Designing a minibinder against the toxin RelE

The target was the bacterial addiction module toxin RelE.

Target sequence: MDYFGFTETQRFVKRAENLLGADVVSEIQLYLCKYPDDGAVIPASSGIRKLRWSASGRGKRGGARIIYYFADIAGRILLLDIYAKNEKENLAAKDLRELKNAVDFWLGEIEKSGEIR

Starting binder sequence: MTRKEFLRLLEAAKKRLKPYGIEITYNDEPYAEEPYIDVFILREDEDGEPNVITFEFDYEPDDDEQ

Predicted starting complex, target first:
């Protein structure tokens, strides 16, 4: 079993715990170690993915949507954001730029460490 | 419609709709999640900046027998 290195934004961790409770970040990480490219690539995002995540039989609130980037060559995953079902239907240009900027910065940090290129 | 029929129609729709900025993905999750369709609609605002609208549909085709 291959393991990936994970980085999570503060926004992701706080919102994941609020939406889905304790230990959910570990569950998401284990899933993405098995299926890192399972999320659909968002057009015009330079590879950022959206994955639907169901609450583990938690009742009424239903699932969440995970926004992440899989740096395949580096074997790393950046967990960018998470939101409730129907919380967000539109990724405005500002939203896309912020997500892409976070990915670009993170990739730059990885490149300087010598893990890619 | 059967799974085979659905997947054939899905591939045709992907090709026909892509020039209009519409991306469709079918997620057939192996675990407890139900299968679903993501639809992404790529648009540009007045300044030519990308904007994406998303829709999701739960959908499970019939078995491959009718």
């Amino acid at each position: 079993m291959d393991y990936f290195g994970f980085t999570e934004t503060q926004r992701f961790v706080k919102r994941a715990e609020n939406l889905l409770g304790a230990d959910v970040v570990s569950e998401i990480q284990l899933y993405l170690c098995k299926y890192p490219d399972d999320g659909a690539v968002i057009p015009a995002s330079s590879g950022i993915r959206k994955l639907r995540w169901s609450a583990s039989g938690r009742g009424k609130r239903g699932g969440a949507r995970i926004i992440y980037y899989f740096a395949d060559i580096a074997g790393r995953i950046l967990l960018l954001d998470i939101y409730a079902k129907n919380e967000k239907e539109n990724l405005a240009a500002k939203d896309l730029r912020e997500l892409k900027n976070a990915v670009d910065f993170w990739l730059g940090e990885i490149e300087k460490s010598g893990e890619i290129r | 419609m059967t799974r085979k029929e659905f997947l054939r129609l899905l591939e045709a729709a992907k090709k026909r709709l892509k020039p209009y900025g519409i991306e469709i993905t079918y997620n057939d999750e192996p675990y407890a999640e139900e299968p679903y369709i993501d639809v992404f609609i790529l648009r540009e605002d007045e300044d030519g900046e990308p904007n994406v609208i998303t829709f999701e549909f739960d959908y499970e085709p019939d078995d491959d027998e009718q």

All structures and changes in binding described here were predicted by computer, and none was measured in the lab.

The first variant, E23Y/E49N, was predicted to be harmless, and the starting design remained the reference, the best design so far and the basis for each new variant. Binder Tyr23 rested against target Pro43 as Glu23 had. Binder Asn49 gave up the glutamate's salt bridge to target Arg97, while binder Asn27 gained hydrogen bonds to target Asp38, which may have offset the loss.

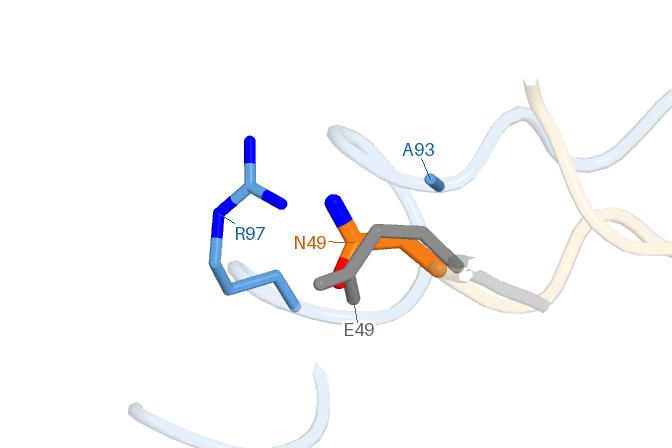
E49N beside target Ala93 and Arg97, with the old side chain in gray, the new one in orange and target residues in blue. Here and below, any dashes link polar atoms that lie close in one sampled model; a bond that most other predictions lack is treated as absent in the text.

T54P/D58Q was predicted to impair binding severely. In the reference, binder Thr54 made a backbone hydrogen bond with target Glu89, and binder Asp58 formed a salt bridge with target Arg52. The variant could not be placed reliably. Proline lacks a backbone NH for strand pairing and glutamine lacks a charge, so either change could have been responsible.

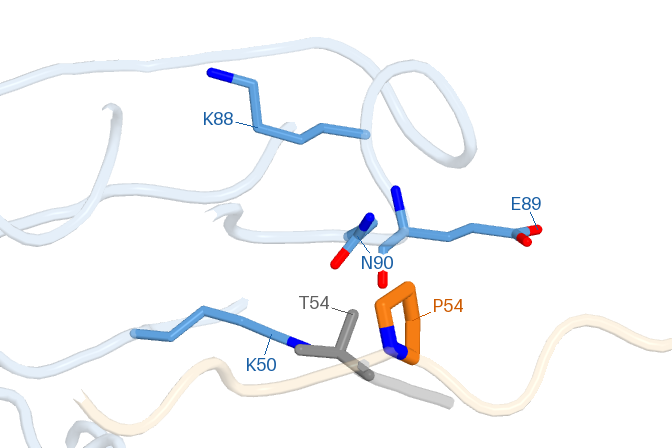
T54P laid onto the reference pose, near target Lys50, Lys88, Glu89 and Asn90.

D45F/E49S was predicted to be harmful. Binder Asp45 had grazed target Ala93, but Phe45 found no lasting partner, and binder Ser49 lost the salt bridge to target Arg97. That loss had been tolerated in the first variant, which casts some suspicion on the phenylalanine without isolating it.

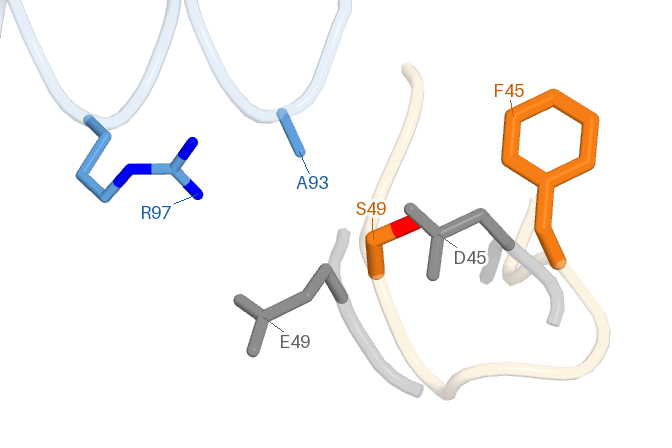
D45F and E49S with target Ala93 and Arg97.

A large loss of binding was predicted for D38W/V52W. Binder Asp38 had paired with the charge of target Lys50, while binder Val52 had touched target Ile42 and bonded to the backbone of Leu91. No dependable bound arrangement emerged, plausibly because of the missing charge, the bulk of the tryptophans or both.

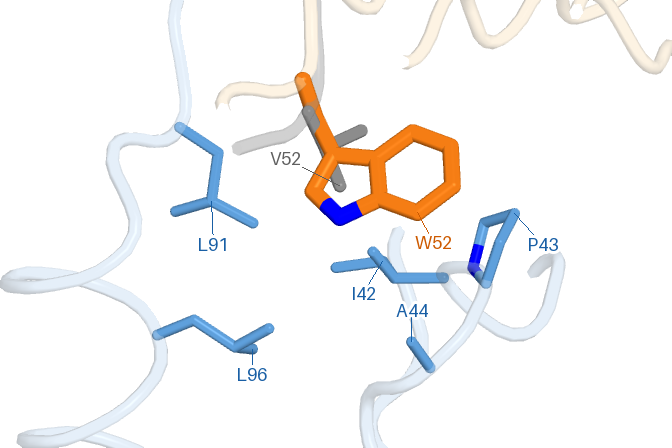
V52W among target Ile42, Pro43, Leu91 and Leu96.

N27Q/Y31D was predicted to improve binding and became the reference. Binder Asn27 had only brushed target Asp38, whereas the longer Gln27 lay against target Ala40. Binder Tyr31 had touched the target's own Tyr31, and Asp31 kept no steady contact. Elsewhere, binder Asp38 and Phe40 settled against target Lys50, although binder Thr25 and Tyr36 lost contacts. The benefit may have come from this resettling and cannot be assigned to either change alone.

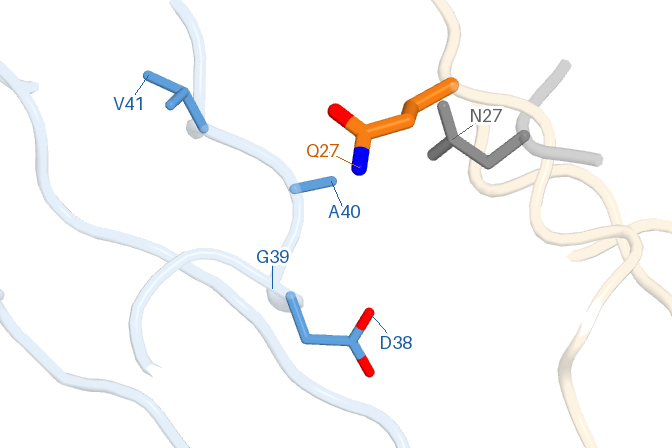
N27Q near target Asp38, Gly39, Ala40 and Val41, with the old binder laid onto the new pose.

T25S/I53A was predicted to be harmless and was not carried forward. Before and after, binder position 25 only skimmed target Pro43, and position 53 only skimmed target Glu89 and Asn90. Shortening such marginal side chains probably cost little.

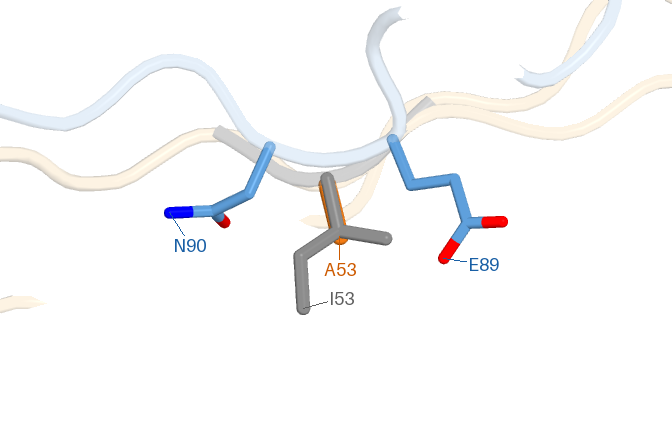
I53A beside target Glu89 and Asn90.

E34P/D58R was predicted to be very harmful. Binder Glu34 had made a backbone hydrogen bond to target Arg52, and binder Asp58 had formed salt bridges with target Arg52 and Arg61. The variant had no trustworthy placement. An arginine facing those arginines would be expected to repel them, though the proline may also have distorted the binder's loop.

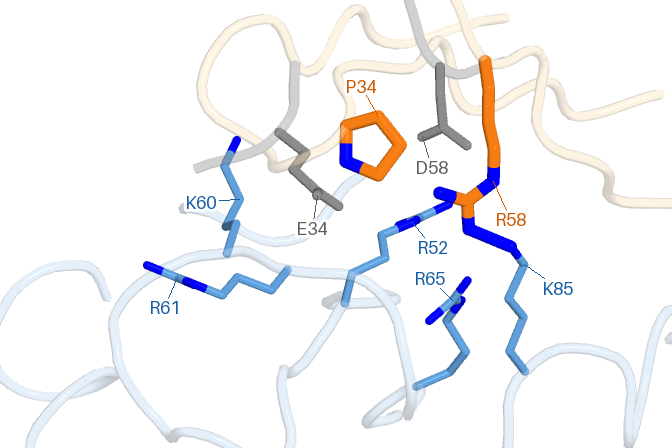
E34P and D58R with target Arg52, Lys60, Arg61, Arg65 and Lys85.

F40Y alone was predicted to impair binding greatly. Binder Phe40 had nestled among target Ala40, Ile42, Pro43 and Lys50, and with tyrosine the binder's position became uncertain. Tyrosine adds only a hydroxyl, so this largely nonpolar patch probably had no room or no hydrogen-bonding partner for it.

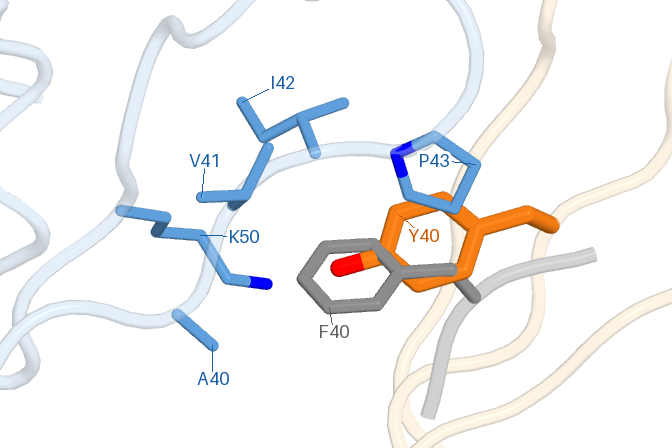
F40Y among target Ala40, Ile42, Pro43 and Lys50.

Q27I/F40W was also predicted to be very harmful. Binder Trp40 kept only target Pro43 of the phenylalanine's partners, and binder Ile27 scarcely reached target Ala40, where glutamine had rested. Alongside the tyrosine result, this suggested a patch closely matched to phenylalanine, although Ile27 may have added to the loss.

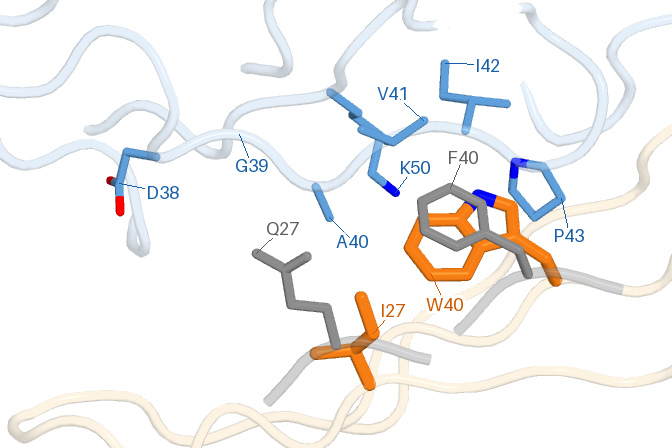
Q27I and F40W with target Asp38 through Pro43 and Lys50.

T54L was predicted to be helpful and joined the reference. Binder Thr54 had hydrogen-bonded to target Lys50 and touched Lys50 and Glu89. Leucine kept the backbone bond to Glu89 and lay along the target loop from Lys88 to Leu91. Its larger nonpolar surface apparently outweighed the lost polar contact. Nearby, binder Pro50 shifted from target Ala44 to Ala93, and binder Glu49 picked up a salt bridge with target Arg97.

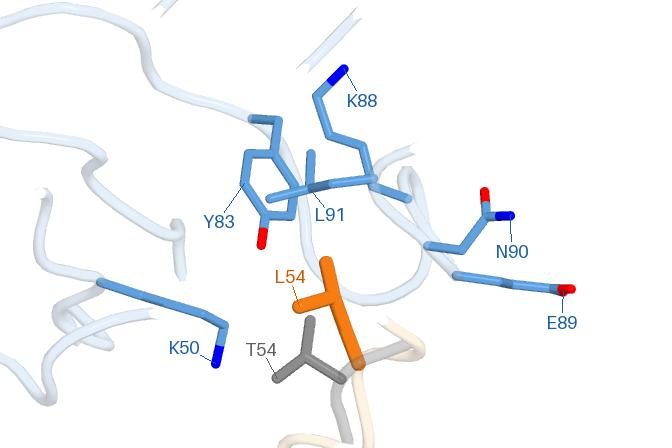
T54L with target Lys50, Tyr83 and Lys88 through Leu91.

L54N was predicted to impair binding. Binder Asn54 kept the backbone bond to target Glu89 but traded the leucine's packing along that loop for a hydrogen bond to target Lys50, much like the earlier threonine. This supported the inference that nonpolar packing was worth more here than a bond to the lysine.

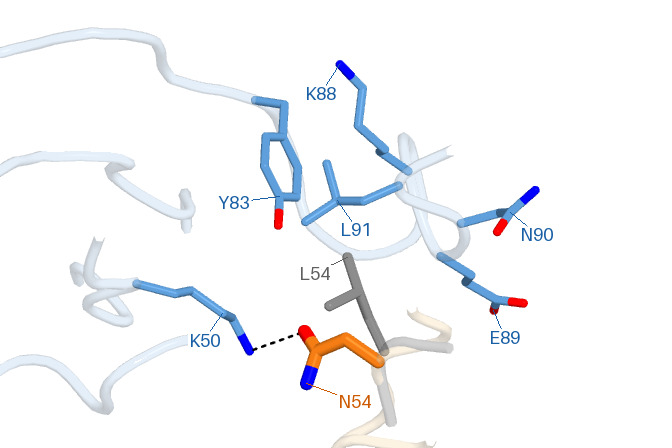
L54N with target Lys50, Tyr83 and Lys88 through Leu91.

E29N/E49K was predicted to improve binding, and both changes entered the reference. Binder Glu29 had sat close to the similarly negative target Asp38, so neutral Asn29 plausibly relieved a repulsion. Binder Lys49 still leaned on target Ala93 but had no salt bridge to Arg97, again suggesting that this bridge was dispensable. Neither change was tested separately.

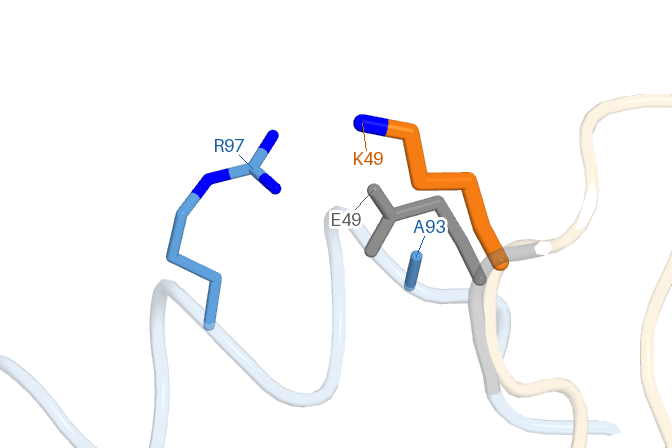
E49K beside target Ala93 and Arg97.

Predicted binding was about the same with E34D/E60T, so the reference stood. Binder Asp34 no longer touched target Lys60 but kept the hydrogen bond to Arg52, which came from the binder's backbone. Binder position 60 had no steady contact with either side chain.

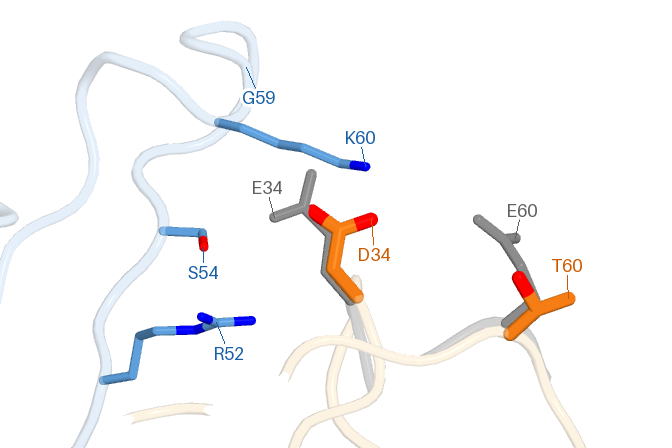
E34D and E60T with target Arg52, Ser54, Gly59 and Lys60.

P35E/Y36E was predicted to be strongly harmful. Binder Tyr36 had lain against target Arg52 and hydrogen-bonded to its backbone. Glu36 lost that bond despite gaining salt bridges to target Arg52, Arg65 and Lys85, and binder Glu35 lost the proline's faint contact with Arg52. The added charge pairs apparently could not replace the tyrosine's fit, the proline's rigidity or both.

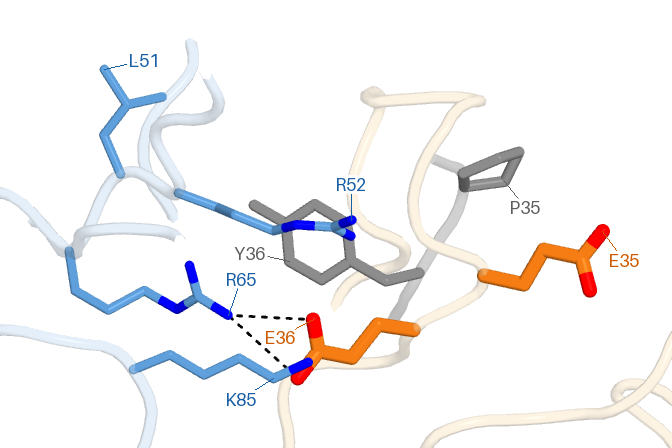
P35E and Y36E with target Leu51, Arg52, Arg65 and Lys85.

For L54M/E56Q, the prediction was much weaker binding. Binder Glu56 had formed salt bridges with target Lys50, Arg52 and Arg65, whereas Gln56 only hydrogen-bonded to the arginines. Binder Asp38 also lost its bridge to Lys50. Since binder Met54 kept the backbone bond to target Glu89 and the contact with Leu91, the missing charge seemed the likelier cause, though it was not isolated.

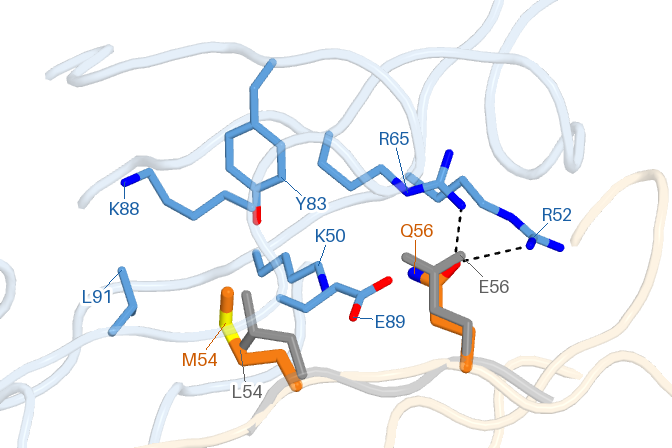
L54M and E56Q with target Lys50, Arg52, Arg65, Glu89 and Leu91.

Q27E/V52P was predicted to impair binding sharply. Binder Glu27 lost the glutamine's hydrogen bond to the backbone of target Asp38 and brought a negative charge toward that acid. Binder Pro52 retained a backbone bond with target Leu91 but touched Leu91 and Leu96 instead of Pro43. Binder Tyr36, Phe40 and Lys49 also lost contacts, perhaps because proline disturbed the sheet.

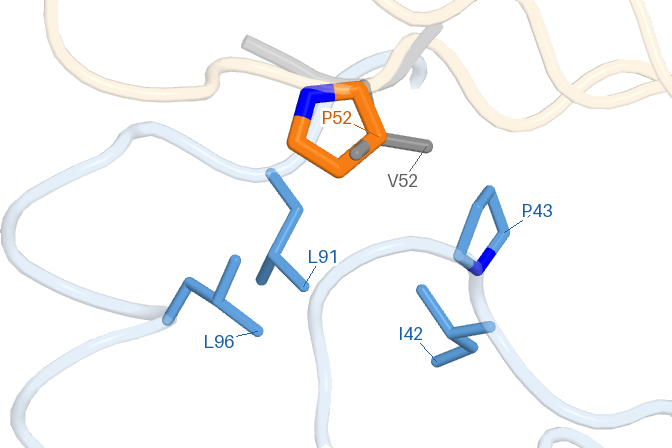
V52P among target Ile42, Pro43, Leu91 and Leu96.

E33N/E34R was predicted to be harmless and left the reference in place. Binder position 33 still only grazed target Ser54, and binder Arg34 kept the backbone hydrogen bond to target Arg52 while losing contact with Lys60. Tolerance of a reversed charge suggested that position 34 contributed mainly through its backbone.

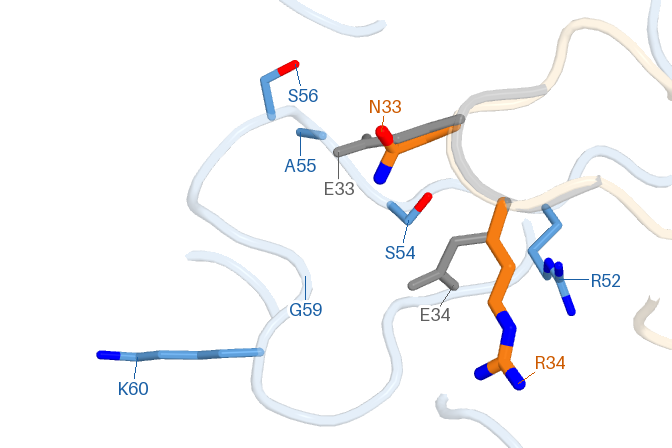
E33N and E34R with target Arg52, Ser54 and Lys60.

Q27L/E56V was predicted to be very harmful. Leucine could not supply binder Gln27's hydrogen bond to target Asp38, nor valine binder Glu56's salt bridges to target Lys50, Arg52 and Arg65. No reliable complex was obtained, so the cause remained uncertain, but the result fitted a need for negative charge at position 56.

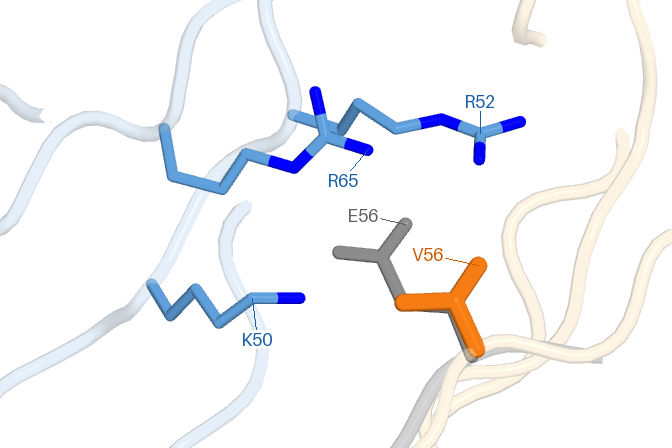
E56V laid onto the reference pose, near target Lys50, Arg52 and Arg65.

The best design overall carried N27Q/E29N/Y31D/E49K/T54L. It was predicted to bind far better than the starting design, with a confidently modelled interface.

Final binder sequence: MTRKEFLRLLEAAKKRLKPYGIEITYQDNPDAEEPYIDVFILREDEDGKPNVILFEFDYEPDDDEQ

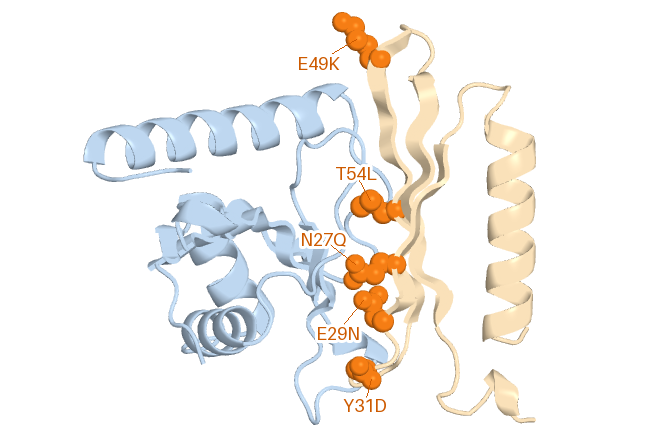
The whole final complex, with the target in pale blue, the binder in pale orange and side chains that differ from the start as orange spheres.

Against RelE, the predictions favored acidic side chains at binder positions 38, 56 and 58, facing the basic patch of target Lys50, Arg52 and Arg65, with binder Tyr36 lying against Arg52. They favored phenylalanine at binder position 40 over target Ala40, Ile42 and Pro43. They also favored a binder strand whose backbone paired with target Glu89, Leu91 and Ala93, carrying nonpolar Leu54, Val52 and Pro50. Near target Asp38, neutral amides at binder positions 27 and 29 appeared preferable. The evidence was most direct for positions 40 and 54, which were changed on their own.

The predictions argued against larger rings at binder position 40 and small polar residues at 54. From paired changes, they also argued against removing the acids at 38, 56 or 58, placing proline at 34, 52 or 54 or tryptophan at 52, and trading Pro35 and Tyr36 for extra charge. Binder positions 23, 25, 33, 49, 53 and 60 appeared more forgiving, as did position 34 while its backbone bond survived.